Interviewer: The target is a bacterial thioredoxin: MEHLTLDTFKTKVFDFENSKEWKFEGDKPCIIDFYADWCGPCKMVAPILEELSKEYDGKVDIYKIDTEKEQELAGVFGIRSIPSILFVPMNAQPQMAAGALPKNAFEQAIKEVLSVEK

The starting binder is a nanobody: QVQLQESGGGLVQAGGSLRLSCAASGSISSFISATWYRQAPGKQREWVATMIVETFIMYASSVEGRFTLSRDNAKNTVYLQMNSLKPEDTAVYYCNLYRKRRSYWGQGTQVTVSS

Predicted complex (target, then binder):
Amino acid sequence: MEHLTLDTFKTKVFDFENSKEWKFEGDKPCIIDFYADWCGPCKMVAPILEELSKEYDGKVDIYKIDTEKEQELAGVFGIRSIPSILFVPMNAQPQMAAGALPKNAFEQAIKEVLSVEK
Amino acid sequence: QVQLQESGGGLVQAGGSLRLSCAASGSISSFISATWYRQAPGKQREWVATMIVETFIMYASSVEGRFTLSRDNAKNTVYLQMNSLKPEDTAVYYCNLYRKRRSYWGQGTQVTVSS
């Protein structure tokens, strides 16, 4: 799974420095995992996202953001607890889930929030 | 130097509404994001809602559908409209504005929801 930096986030997701309105830059819905290496629940989510990345290859992009390295992104999103999971559909408002999710909750969100069938 | 002042808190019965304001001493259009947090006594500060730029708005699941985040750039103010309030919404509410590695905080405003 690809890690986003400030620069690649702006290119692939949303250039908040050059736009005053939400404009998703991607061509597929995506999931973004805000995590840190010291975070136990984040470690439980990681293998689930790896499985989903393979199962939804070509339909949903799955990214990670290391909040320890990407403090500007964490600040912009107001991240105060991890994991935080952002679901970004093509044509609707993104949604954020706080805390670890089981695989079936991710699958339901992909269907209902991202409008993607397996 | 930007100064923030939250207001609009108070005592309200369950099911009632309050509108919190976060007034800034400078233009809020220069900030990338605005966030509301809340903290109940003896608990950790909890994220409530974030607005990134003007139209990217996210809510905590516990408040989605009940709270609405908005802004008025002419008044340099960010608002949190809180409807269908519950006793568990009782907390001190804090506004944060963020720009380029700097966070600006207000002093907080108390919201108390009686049953």

Which part of the target are we looking at?

Designer: A patch combining helix residues E72 and G75 to F77, strand residues L86, Q95 and M96, and loop residues including F14, F16, S19 to W22, G78, Q93 and P94. Numbering runs sequentially along each chain, with no antibody scheme. All structures and outcomes here are computed, and no binder has been made or measured. The starting nanobody, our first parent sequence, cannot be placed reliably on the target.

Interviewer: The first round changes the binder's CDR2 with I52F. What happens?

Designer: It is predicted to be deleterious. The aromatic ring adds bulk, but neither version has a dependable binding position, so I cannot point to a clash.

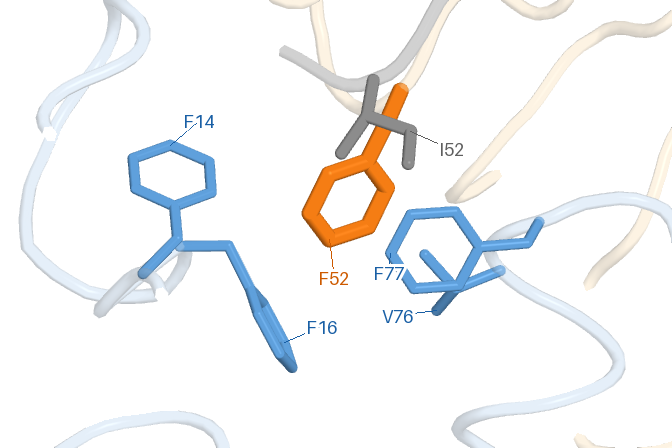
I52F near target F14, F16, V76 and F77, with the old side chain gray, the new one orange and target residues blue. Here and below, any dashes link polar atoms that lie close in one sampled model; only those that persist from model to model count as bonds in the text.

Interviewer: And I52L, at the same position?

Designer: Predicted affinity decreases. Leucine matches isoleucine in size but branches differently, so shape may matter here, though the placement is too uncertain to say.

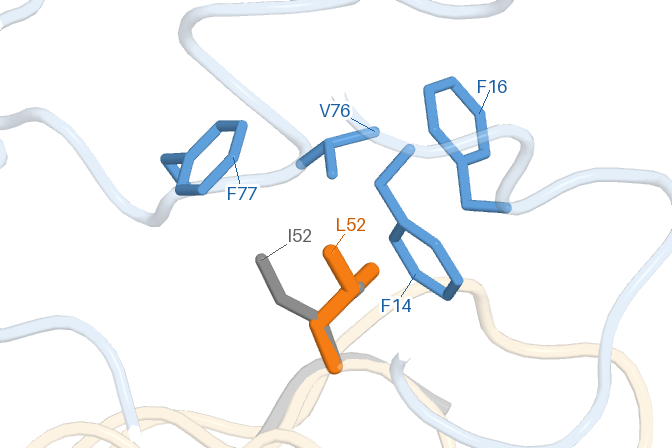
I52L with target F14, F16, V76 and F77.

Interviewer: What does Y98P do in CDR3?

Designer: The modelled interface deteriorates. Proline removes the aromatic ring and constrains the backbone. Either could hurt, and there are no trustworthy contacts to decide between them.

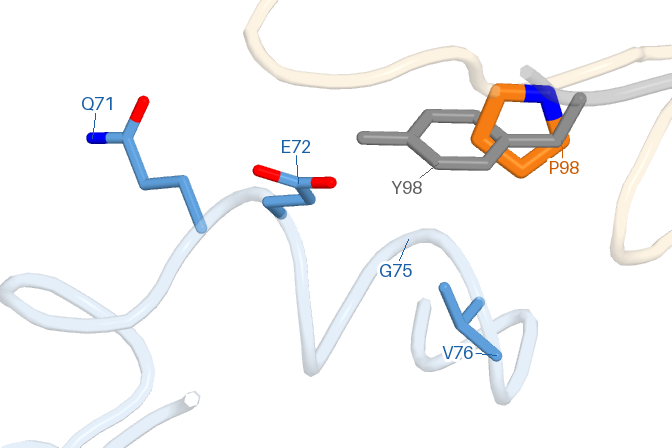
Y98P beside target Q71, E72, G75 and V76.

Interviewer: How about F56N in CDR2?

Designer: That is predicted to be roughly neutral. A small amide replaces a hydrophobic ring, and the binding position stays unresolved. The parent sequence keeps F56.

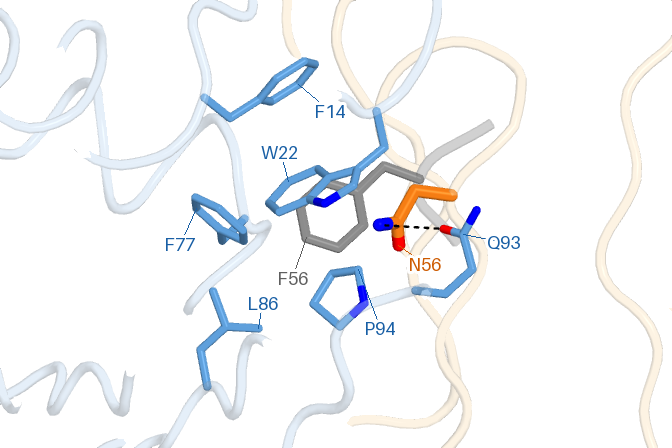
F56N among target F14, W22, F77 and P94.

Interviewer: What follows from R101G in CDR3?

Designer: Predicted affinity decreases. Glycine removes a positive charge and loosens the backbone, but no reliable contact explains the loss.

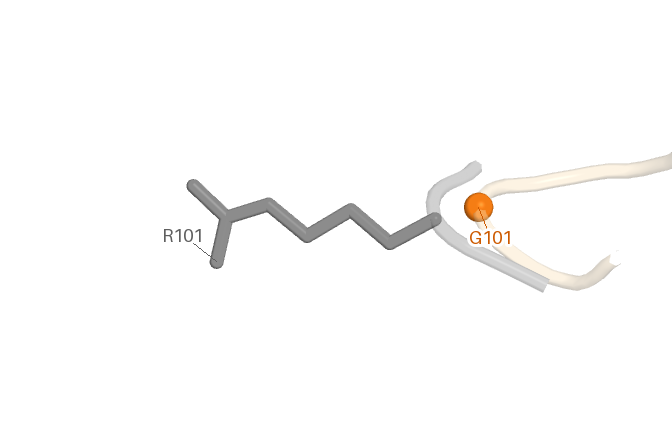
R101G, with the old binder laid onto the new pose and no target residue close enough to draw.

Interviewer: And S33G in CDR1?

Designer: The prediction is essentially unchanged. With or without serine's hydroxyl, the nanobody finds no convincing placement, so S33 stays.

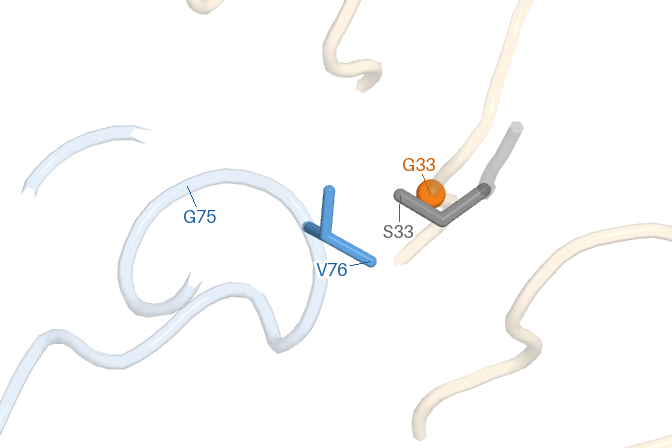
S33G next to target G75 and V76.

Interviewer: What about Y98N?

Designer: This change is predicted to be deleterious. Asparagine spares the backbone proline's constraint, so the missing tyrosine side chain may be the common cause. Both poses remain too doubtful to confirm that.

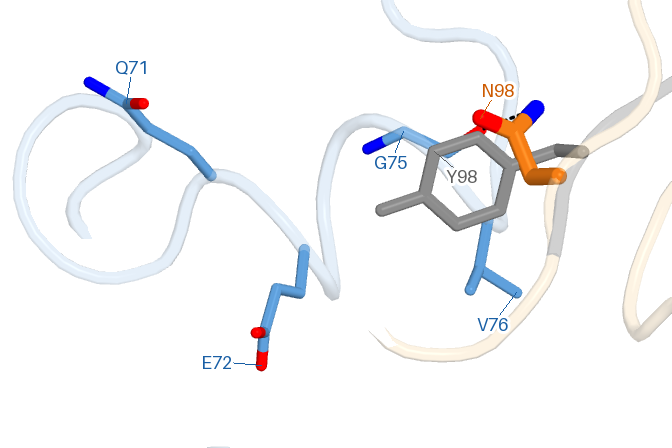
Y98N with target Q71, E72, G75 and V76.

Interviewer: How does T50W fare in CDR2?

Designer: The modelled interface deteriorates. Tryptophan needs much more room than threonine, although without a settled complex, crowding is only a guess.

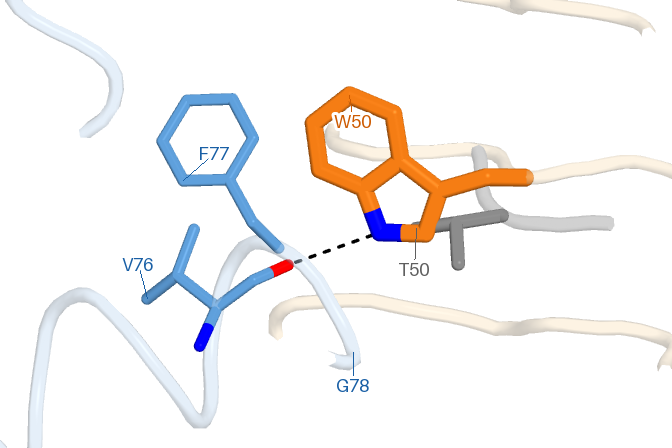
T50W near target V76, F77 and G78.

Interviewer: And T55I, further along that loop?

Designer: Predicted affinity decreases. Isoleucine keeps threonine's branching but gives up its hydroxyl. The uncertain poses do not reveal whether that costs a hydrogen bond.

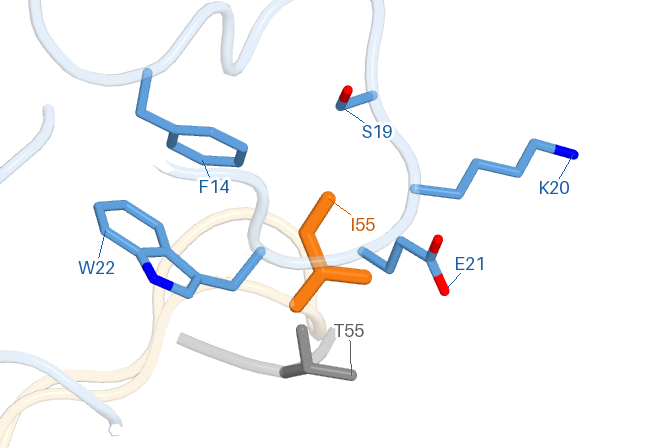
T55I beside target F14 and S19 to W22.

Interviewer: What is the result of F56W?

Designer: It is predicted to be about neutral. Like the amide, the larger ring leaves the binding position undefined. The parent sequence is still the starting nanobody.

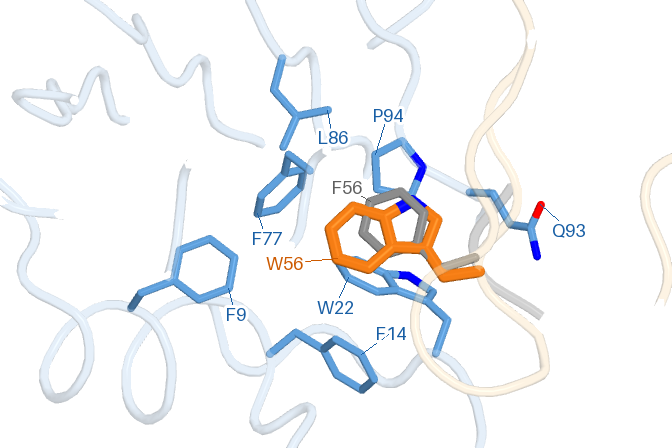
F56W among target F14, W22, F77 and P94.

Interviewer: What does M58I do in CDR2?

Designer: Predicted affinity increases greatly. With methionine there was no reliable placement, whereas now the nanobody has a defined pose, with I58 nestled against target F77, L86, P94 and M96. Those residues form a hydrophobic surface, and a compact, branched side chain plausibly fits it better than a long, flexible one. M58I enters the parent sequence.

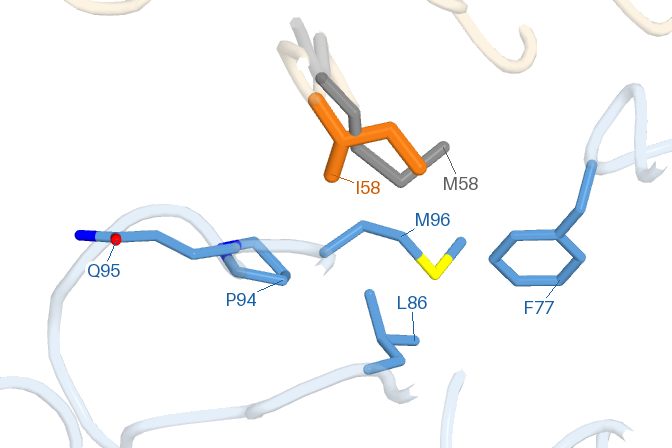
M58I with target F77, L86, P94, Q95 and M96.

Interviewer: On that parent sequence, what comes of Y98D?

Designer: It is predicted to be strongly deleterious. Binder Y98 hydrogen-bonds to target E72 and lies against E72, G75 and V76. With aspartate, the defined pose is lost. A negative charge near E72 is probably unwelcome, but uncharged proline and asparagine also fare badly, so I infer that tyrosine's reach and broad ring matter too.

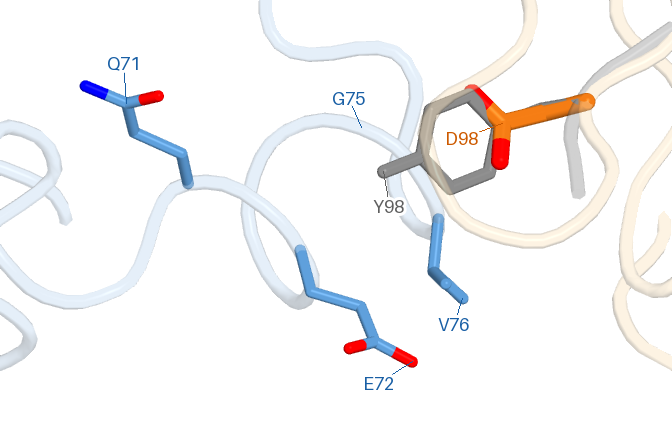
Y98D beside target Q71, E72, G75 and V76.

Interviewer: And F56L?

Designer: The modelled interface improves substantially. Binder F56 touches target F14, W22, F77 and P94, and leucine keeps all of these except F77. Meanwhile binder I58 trades its contact with P94 for one with Q95. The contacts alone do not explain so large a gain. Perhaps a medium-sized hydrophobic side chain lets CDR2 settle better. Asparagine and tryptophan offer no gain, though those rounds precede M58I. The parent sequence now carries F56L as well.

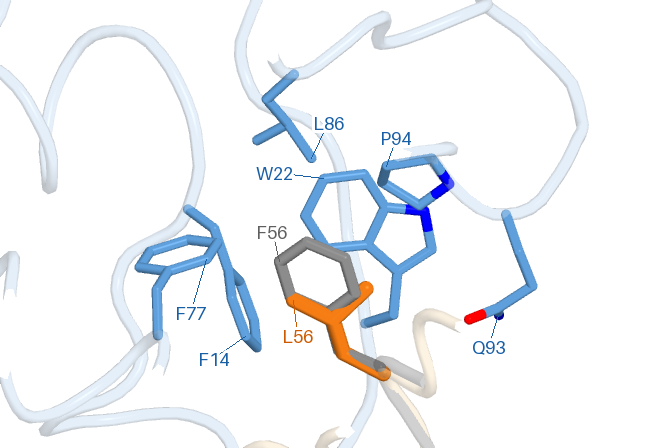
F56L among target F14, W22, F77 and P94.

Interviewer: What happens with T50Y?

Designer: Predicted affinity decreases sharply. Binder T50 rests against target F77 and hydrogen-bonds to its backbone, while the tyrosine variant has no dependable placement. Tyrosine also has a hydroxyl, but at the far end of a ring. Taken with T50W, this suggests a tight space suited to a short polar side chain.

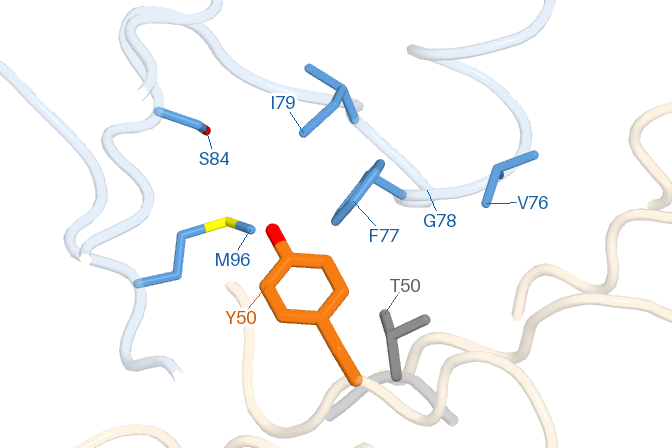
T50Y near target V76, F77, G78 and M96.

Interviewer: How about V53R in CDR2?

Designer: That is predicted to be beneficial. Valine touches target F14, F16 and K20. Arginine gives up F14, keeps F16 and K20, reaches S19, and hydrogen-bonds to the backbone of F16 and S19. Its long stem can lie along the target loop while its tip donates hydrogen bonds to backbone carbonyls, which likely accounts for the gain. V53R joins the parent sequence.

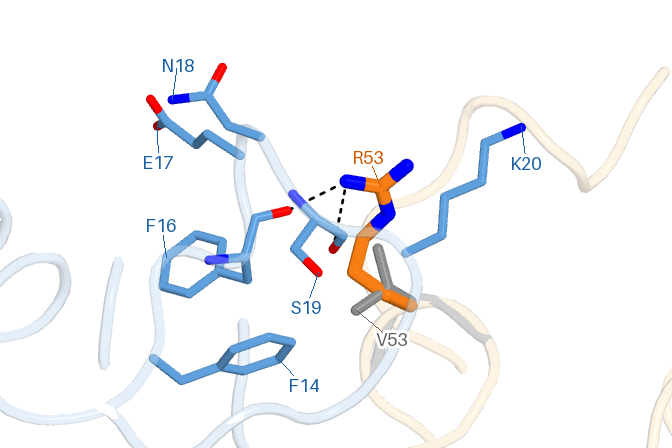
V53R with target F14 and F16 to K20.

Interviewer: And I52R, next door?

Designer: The modelled interface deteriorates severely. Binder I52 sits against target F14, V76 and F77, and with arginine the nanobody can no longer be placed with confidence. Burying a charge among these hydrophobic residues is probably costly. Since phenylalanine and leucine also lose ground, the spot seems to select for isoleucine's shape as well as its nonpolar character.

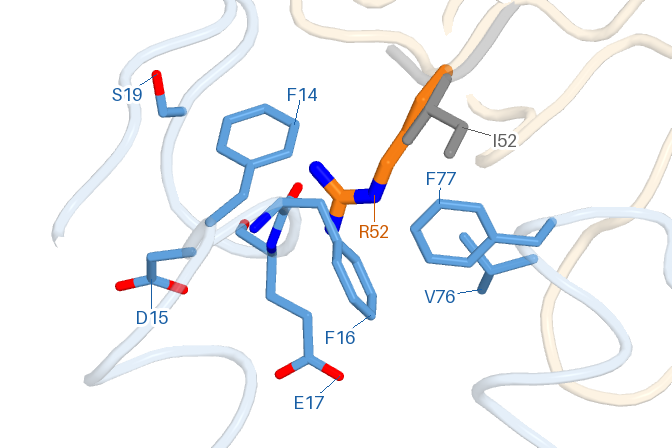
I52R, laid onto the earlier design's pose, near target F14, F16, V76 and F77.

Interviewer: Which design comes out best overall?

Designer: The one carrying M58I, F56L and V53R, all in CDR2. Its predicted affinity is far above that of the start, and its modelled interface is confident.

Its sequence is: QVQLQESGGGLVQAGGSLRLSCAASGSISSFISATWYRQAPGKQREWVATMIRETLIIYASSVEGRFTLSRDNAKNTVYLQMNSLKPEDTAVYYCNLYRKRRSYWGQGTQVTVSS

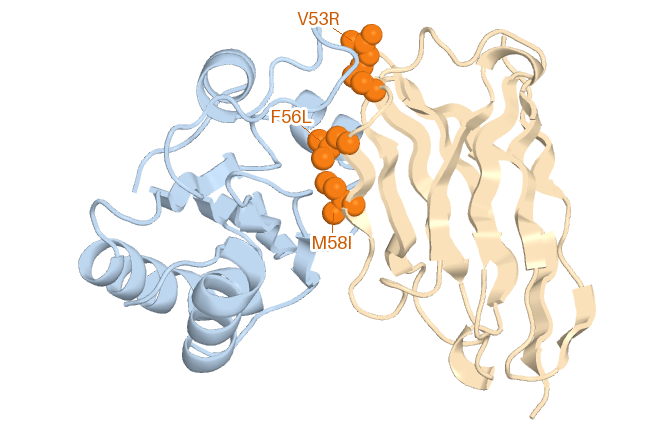
The whole final complex, with the target pale blue, the binder pale orange and the side chains that differ from the start as orange spheres.

Interviewer: So what does this target want from a binder?

Designer: The predictions favor a CDR2 fitted closely to the hydrophobic patch. That means binder I52 against target F14, V76 and F77, binder L56 against target F14, W22 and P94, and binder I58 against target F77, L86 and M96. Each is a branched aliphatic residue, and exact shape appears to count.

Around that core, they favor hydrogen bonds to the target's backbone: from a short threonine at binder position 50 to F77, from a long arginine at 53 to F16 and S19, and from threonine at 55 to W22. Binder S33 and framework Y37 likewise bond to the backbone of target V76 and G78, although S33G is neutral in the starting design and Y37 is never varied. In CDR3, the predictions favor keeping Y98 and R101, which both hydrogen-bond to target E72, the arginine through its own backbone.

They argue against large rings at binder position 50, charge or altered shape at 52, losing the hydroxyl at 55, glycine at 101, and shorter or acidic replacements for Y98.